The starting design is a nanobody (VHH) directed at a polyhydroxyalkanoic acid synthase from Alphaproteobacteria, whose sequence here may cover just one domain. All complexes described are computer models, and every binding outcome is a prediction drawn from them, not a measurement.

Target sequence: MSNPLVIDIPHKLDRAEVRRRMAAKVGDLPKHIPGGMAEVRSSWPSEDRMNVVVSAMGQDVVCDLDVQDHLVRVSLVLPPLLGMMSGMIEAVVRERGRSVLEDKRKD

Starting nanobody: QVQLQESGGGLVQAGGSLRLSCAASGSTSGIAFRGWYRQAPGKQRELVAVINSRRASYADSVKGRFTISRDNAKNTVYLQMDSLRPEDTAVYYCNAIEESSFPKQYWGQGTQVTVSS

Modelled complex:
Amino acid sequence: MSNPLVIDIPHKLDRAEVRRRMAAKVGDLPKHIPGGMAEVRSSWPSEDRMNVVVSAMGQDVVCDLDVQDHLVRVSLVLPPLLGMMSGMIEAVVRERGRSVLEDKRKD
Amino acid sequence: QVQLQESGGGLVQAGGSLRLSCAASGSTSGIAFRGWYRQAPGKQRELVAVINSRRASYADSVKGRFTISRDNAKNTVYLQMDSLRPEDTAVYYCNAIEESSFPKQYWGQGTQVTVSS
Repeated sequence: MSNPLVIDIPHKLDRAEVRRRMAAKVGDLPKHIPGGMAEVRSSWPSEDRMNVVVSAMGQDVVCDLDVQDHLVRVSLVLPPLLGMMSGMIEAVVRERGRSVLEDKRKD
Repeated sequence: QVQLQESGGGLVQAGGSLRLSCAASGSTSGIAFRGWYRQAPGKQRELVAVINSRRASYADSVKGRFTISRDNAKNTVYLQMDSLRPEDTAVYYCNAIEESSFPKQYWGQGTQVTVSS
């Protein structure tokens, strides 16, 4: 088991809006996951912490998302089978996170 | 685009061996990962083995019994399956993934492997 993959996704939103978007978008995760069908379970162990378990390709990936004032810290524990794809997984998570947390009011 | 064609499936007795092949054609230069997945009836498709330019990785259930390899001249990957068990019975799909932040995947049509006791 490799070290956890930690990805910081910056944002310019308040925490309430971040939480709202995360809750609204978690159900869309299966559509964006390589390897075909995926199941997603999610919960909020605290106000600013979200736990997501993605079941895909016969593997479970446990994700911890920590909502902070200026970023969301995503921690993933990848099973060894997926370890060679970690760079691609990080790139996907950064891009999806950027898209979800994009500030659509451009000044 | 990329097309993938599997071959080599069939019926085999437990303890036997099969070799699956996956030939790729088309625009393959961006492919970073080649792999084999399987899906048994009523189950989720699962990753069995994956290979990049340097190494291979395997699901725990097949380690020591299955070997993924590639022949770059033929643009083909193989799955050598030894010591087969009835629980290995599934449709086996080969897969190719372009590495990017928006990965494209390509799938073969699948080949049936049936392991009788």

Residues are numbered sequentially along each chain, not by an antibody scheme.

The nanobody lies across a largely nonpolar surface, where the target's L81 and M88 sit in helices and M84 and M85 in the loop between them. F33 of CDR1 rests against all three of these methionines. From CDR2, V50 meets M84 and M85, N52 and R55 meet M84, and S57 meets L81.

CDR3 follows the target's helix, with I97 and E99 at M88, P103 at M88 and V92, S101 at A91 and E95, and F102 at E95. Its Q105 touches the target's P34 and hydrogen bonds to the backbone of G35. In the framework, W107 lies against that same G35, Y37 lies against the target's M57, and L47 touches L81 while making a backbone-to-backbone hydrogen bond with M57.

## Trial 1: R55K

With R55K in CDR2, predicted binding is essentially unchanged. Lysine lies against the target's M84, as arginine does. Both carry a positive charge at the end of a long carbon chain, which suggests that arginine's guanidinium group has no special role here. The starting design remains the running best.

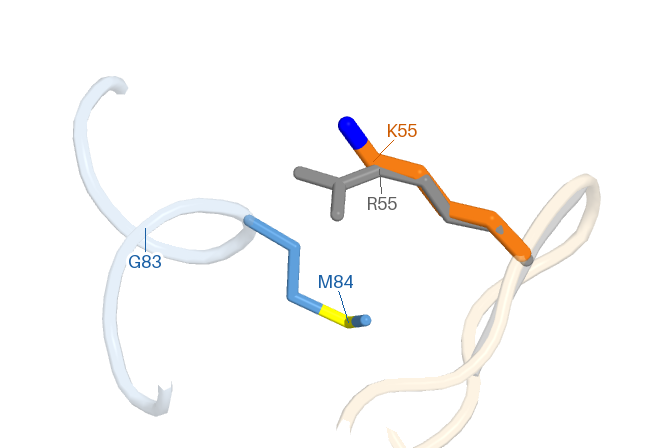
R55K beside the target's G83 and M84, with the old side chain in gray, the new one in orange and target residues in blue. The close-ups each come from a single predicted structure, whose polar contacts are dashed; the description keeps to bonds found in a majority of the models.

## Trial 2: F33L

F33L in CDR1 makes the nanobody far less likely to bind, by the model. Phenylalanine spans the target's M84, M85 and M88, whereas the leucine variant cannot be placed on the target with confidence. Aromatic rings pair well with methionine's flexible, sulfur-containing side chain, and a smaller aliphatic group may fill this space less well. F33 stays.

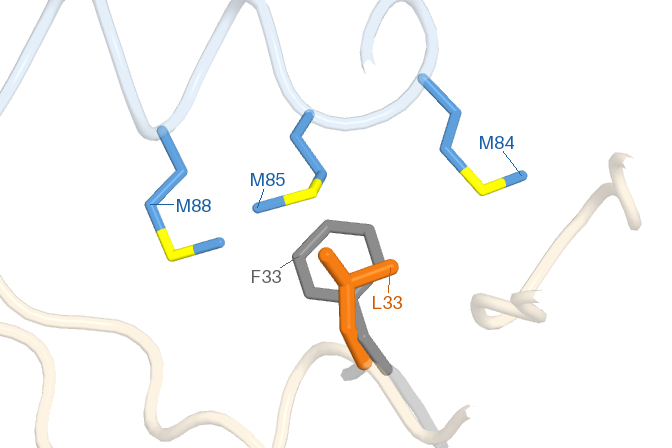
F33L with the target's M84, M85 and M88.

## Trial 3: F102N

The CDR3 swap F102N leaves predicted binding about level. The ring gives up its contact with the target's E95, and asparagine only grazes the target's H32. A phenyl group beside a charged glutamate probably contributes little to begin with. The swap is not kept.

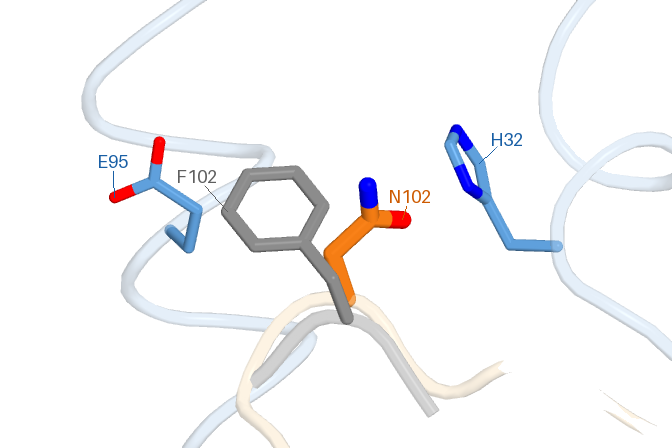
F102N with the target's H32 and E95.

## Trial 4: I97F+S101D

I97F+S101D, both in CDR3, is predicted to bind more weakly. F97 reaches beyond isoleucine's partner, the target's M88, to P34 and M85 as well. D101 loses serine's contact with A91 and only brushes E95. Elsewhere, the nanobody's V50 loses M85 and its E99 loses M88.

The larger ring may crowd its neighbors, or the aspartate may be repelled by the target's E95, but the paired swaps cannot separate these possibilities. Neither is carried forward.

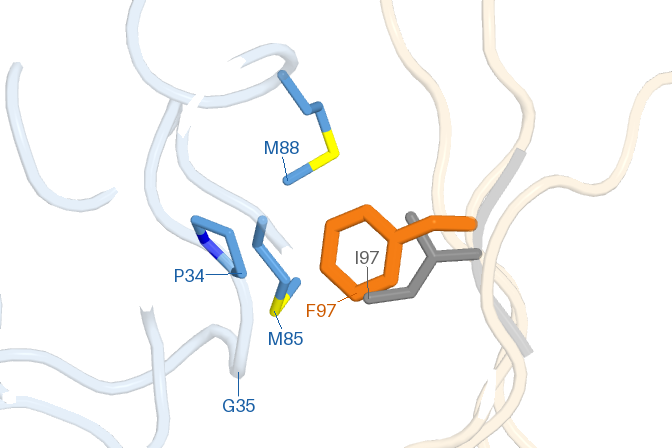
I97F with the target's P34, G35, M85 and M88.

## Trial 5: F33R

Predicted binding is sharply reduced by F33R. No reliable arrangement of the complex emerges, so there are no new contacts to inspect. The swap removes the ring from the target's M84, M85 and M88 and offers a charge that these side chains cannot compensate. Together with the leucine result, this points to a preference for a broad nonpolar face. The starting design stands.

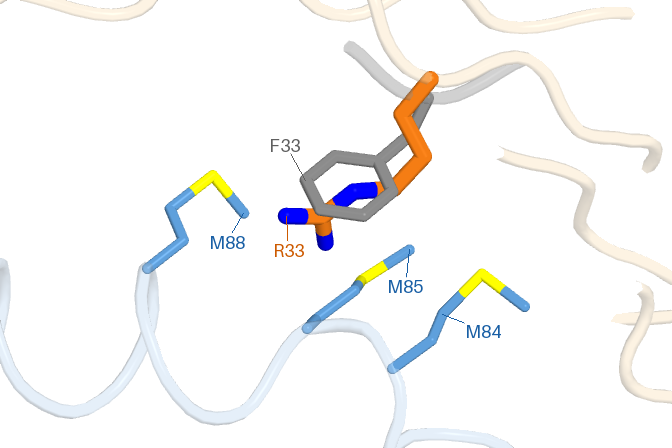
F33R, laid onto the earlier design's pose, with the target's M84, M85 and M88.

## Trial 6: S57I

The nanobody is predicted to bind more weakly with S57I in CDR2. Serine touches the target's L81, and isoleucine touches both L81 and M84. An added contact between nonpolar groups looks favorable, so the contacts do not explain the loss. Branching close to the backbone may be awkward here. The swap is dropped.

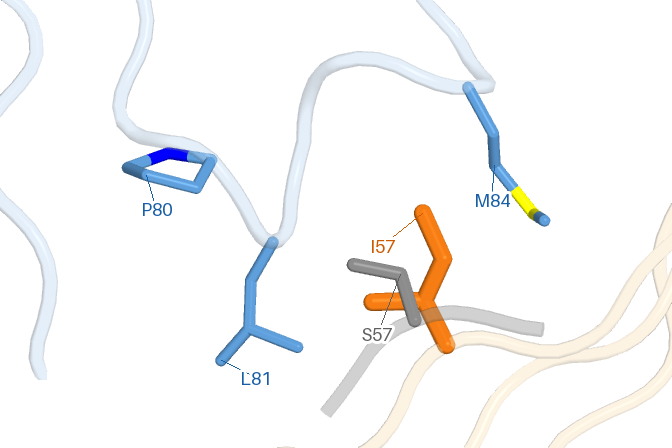
S57I with the target's P80, L81 and M84.

## Trial 7: S57E

S57E makes no appreciable difference to predicted binding. Glutamate reaches the target's L81 and M84, the same partners as isoleucine, without the penalty. Size alone therefore seems not to be the problem at this position. A flexible side chain may be able to lean on the target while leaving its charge in water. The running best is still the starting design.

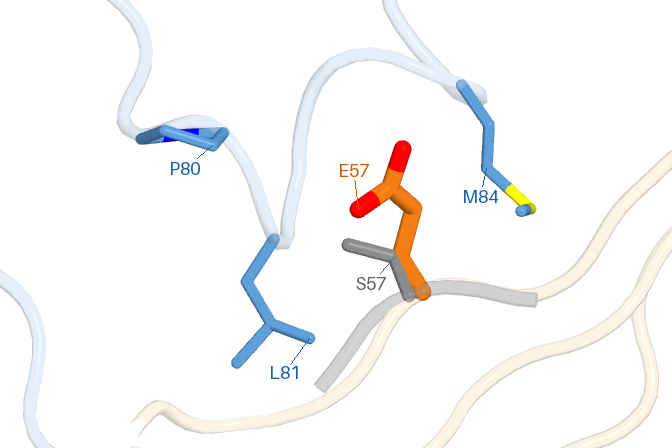
S57E with the target's P80, L81 and M84.

## Trial 8: E99A

With E99A in CDR3, predicted binding is improved. Alanine keeps the contact that glutamate makes with the target's M88, so the gain does not come from a new partner at this position. More likely, it comes from removing a carboxylate that is costly to hold near a nonpolar surface, while a methyl group is enough to maintain contact. The E99A design becomes the running best.

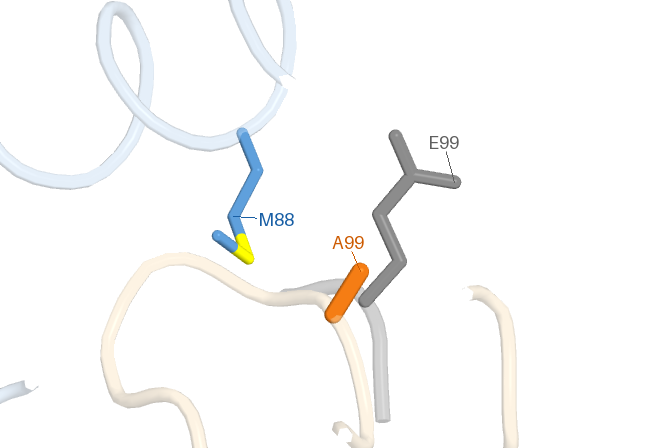
E99A with the target's M88.

## Trial 9: R55I+S100V

Adding R55I+S100V makes the nanobody less likely to bind, by the model. It also docks differently. In CDR2, R55 lies against the target's M84, but I55 ends up at R41, S42, S43, N51 and V53. In CDR3, S100 lightly touches the target's M88 and V92, while V100 skims V6 and R73.

The longer list of partners belongs to another binding mode and does not mean a better fit at the original site. Either swap, or both, could be responsible for the move. The running best keeps E99A alone.

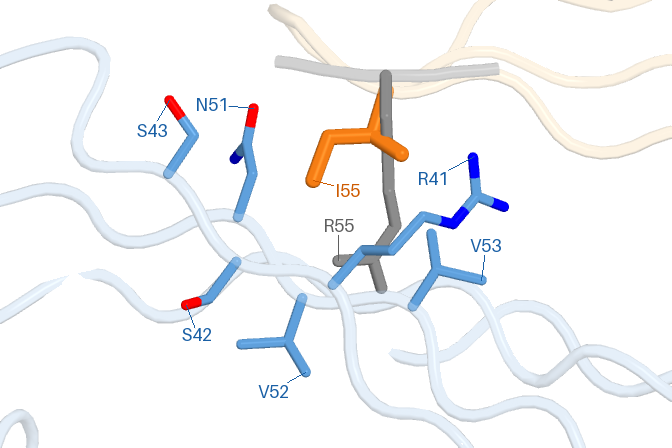
R55I, with the old binder laid onto the new pose, beside the target's R41, S42, S43, N51, V52 and V53.

## Trial 10: S101P

Predicted binding holds steady with S101P in CDR3. Proline meets the target's A91 and E95, just as serine does. The loop apparently accepts a more restricted backbone here and has no need of the serine hydroxyl. With nothing clearly gained, S101 stays.

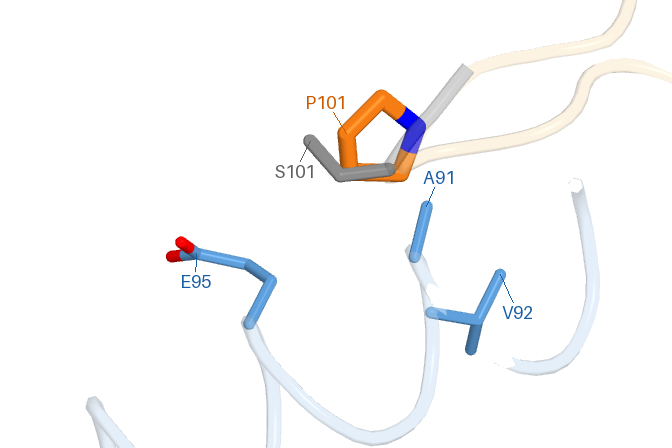
S101P with the target's A91, V92 and E95.

## Trial 11: S57A+Q105V

The pair S57A+Q105V is predicted to bind more tightly. In the running best, S57 of CDR2 only skims the target's P80, L81 and M84, and Q105 of CDR3 only skims P34, without the hydrogen bond to G35 seen at the start. After the swaps, A57 settles against L81 and V105 against P34. The nanobody's I97 also gains the target's M85, and its W107 gains the target's M57.

Each swap replaces a loosely engaged polar group with a compact nonpolar one, which may let the surfaces seat more closely. The gain cannot be assigned to either alone. Both join E99A in the running best.

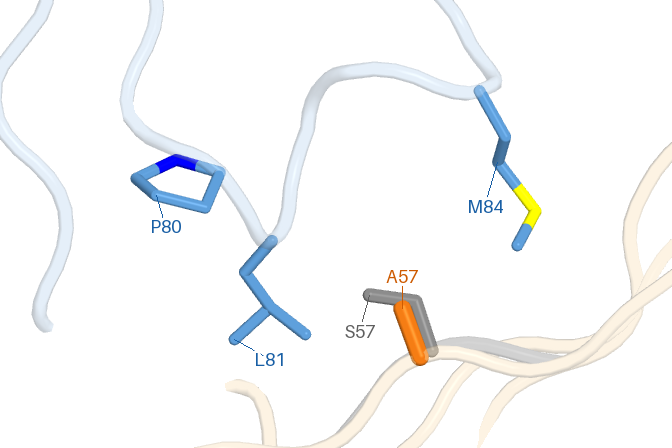
S57A with the target's P80, L81 and M84.

## Trial 12: S101P

On this updated background, S101P again leaves predicted binding unchanged. Serine and proline both contact the target's A91 and E95. The swaps at positions 57 and 105 do not appear to alter what this part of CDR3 tolerates, and proline is not kept.

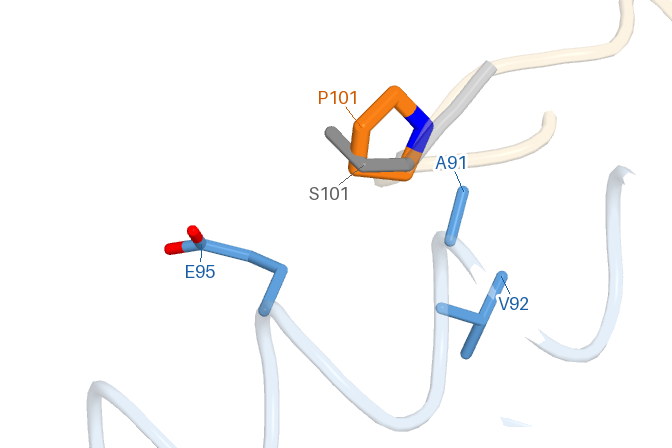
S101P with the target's A91, V92 and E95.

## Trial 13: V50P

V50P in CDR2 makes the nanobody more likely to bind, by the model. Valine touches the target's M84 and M85, while proline keeps M84 and trades M85 for L81. The two residues are similar in size and both suit nonpolar partners, so the benefit may lie in the ring's shape or in how it sets the backbone at the base of CDR2. The running best is now V50P+S57A+E99A+Q105V.

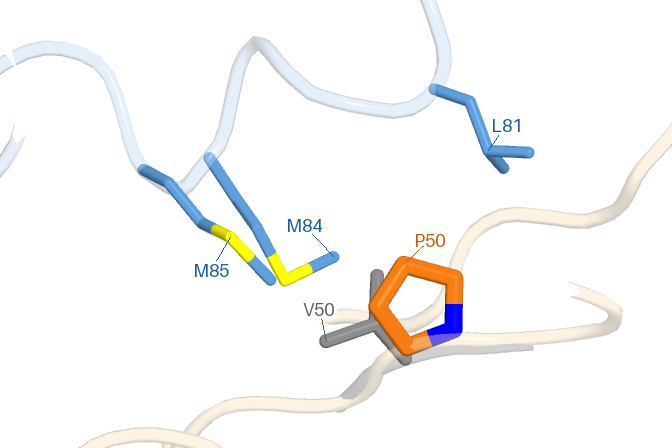
V50P with the target's L81, M84 and M85.

## Trial 14: F33L

Made on this running best, F33L reduces predicted binding. This time the complex holds together in the model, and leucine touches the target's M84, M85 and M88, as phenylalanine does. The nanobody's I97, however, loses M85.

The loss is milder than in trial 2, perhaps because the accumulated swaps help hold the pose. Even so, reaching the same methionines does not seem to equal covering them with a ring. F33 is retained.

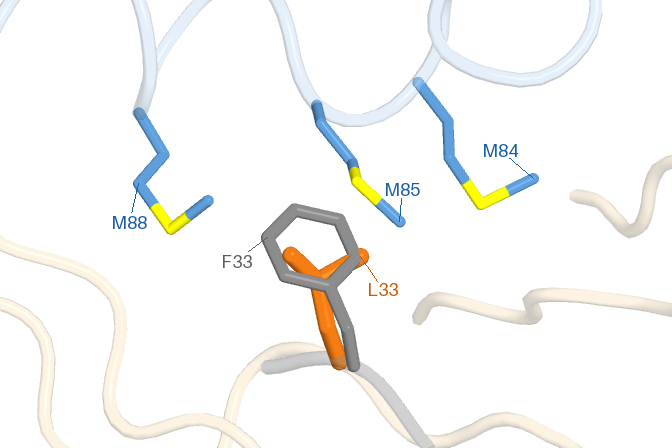
F33L with the target's M84, M85 and M88.

## Trial 15: S101M

The S101M variant is about as likely to bind as the running best, by the model. Despite its length, methionine finds only serine's partners, the target's A91 and E95. This position probably sits at the rim of the interface, where extra nonpolar bulk has little to fill. The swap is set aside.

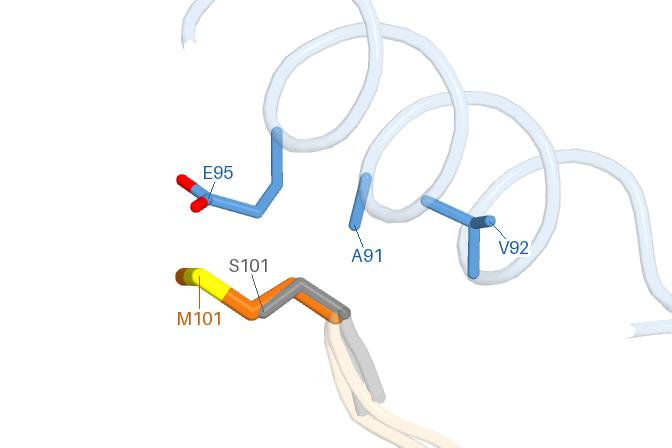
S101M with the target's A91, V92 and E95.

## Trial 16: F33N+P50E

With F33N+P50E, predicted binding is greatly reduced. The model gives no trustworthy placement for this variant. In the running best, F33 covers the target's M84, M85 and M88, and P50 covers L81 and M84, so the swaps bring an amide and a negative charge to the most nonpolar part of the site.

Earlier results make the loss of F33 a plausible cause by itself, and the effect of P50E alone remains unknown. Neither swap is kept.

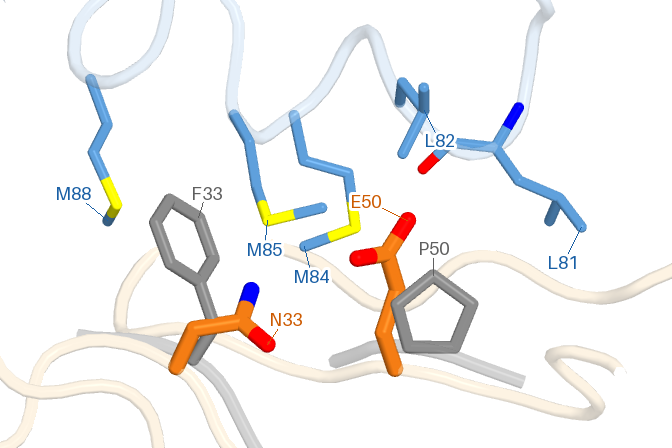
F33N+P50E with the target's L81, L82, M84, M85 and M88.

## Trial 17: V105L

V105L in CDR3 has no clear effect on predicted binding. Leucine rests on the target's P34, as valine does, and finds no additional partner. Either aliphatic side chain seems adequate for covering the proline ring. V105 stays.

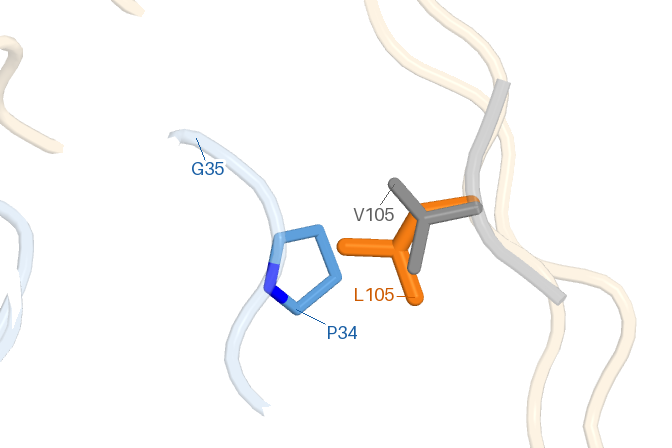
V105L with the target's P34 and G35.

## The resulting design

The best design overall is V50P+S57A+E99A+Q105V. It is predicted to bind far more tightly than the starting nanobody, and its interface is modeled with confidence.

Final nanobody: QVQLQESGGGLVQAGGSLRLSCAASGSTSGIAFRGWYRQAPGKQRELVAPINSRRAAYADSVKGRFTISRDNAKNTVYLQMDSLRPEDTAVYYCNAIEASSFPKVYWGQGTQVTVSS

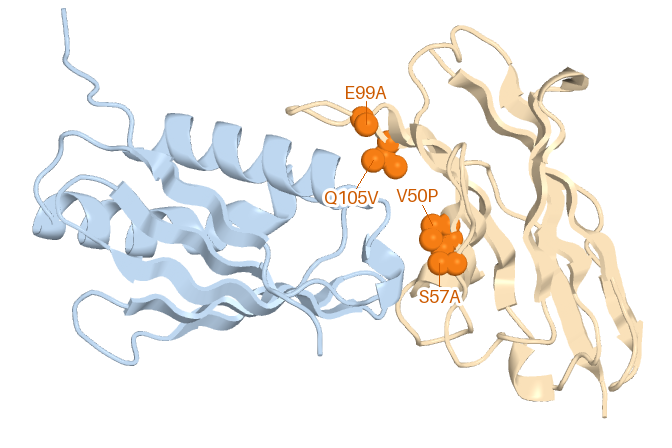
The whole final complex, with the target in pale blue, the nanobody in pale orange and the side chains that differ from the start as orange spheres.

## What this target wants

The predictions favor close nonpolar coverage of the target's L81, M84, M85 and M88. The nanobody's F33 is central, since leucine and arginine both lower predicted binding, although no other aromatic residue is tested there. Around it, the models favor proline over valine at position 50 and alanine over glutamate at 99, with I97 on M85 and M88 and P103 on M88 and V92.

A compact aliphatic residue, valine or leucine, suits position 105 opposite the target's P34. Alanine at 57 is supported only in combination with Q105V, and it makes no clear contact in the final model. The framework's Y37, L47 and W107 all meet the target's M57, L47 through a backbone hydrogen bond, but their importance is untested.

The edges appear more forgiving. Nanobody position 55 accepts arginine or lysine, 101 accepts serine, proline or methionine, and 102 accepts phenylalanine or asparagine, all with little change in predicted binding.

The predictions argue against giving up the ring at 33, placing charge against the central methionines, or putting isoleucine at 57. They also disfavor I97F+S101D and R55I+S100V, at least as pairs. Added hydrophobic bulk is no general remedy: the modeled gains come with small nonpolar side chains placed around the central phenylalanine and along the flanks of the site.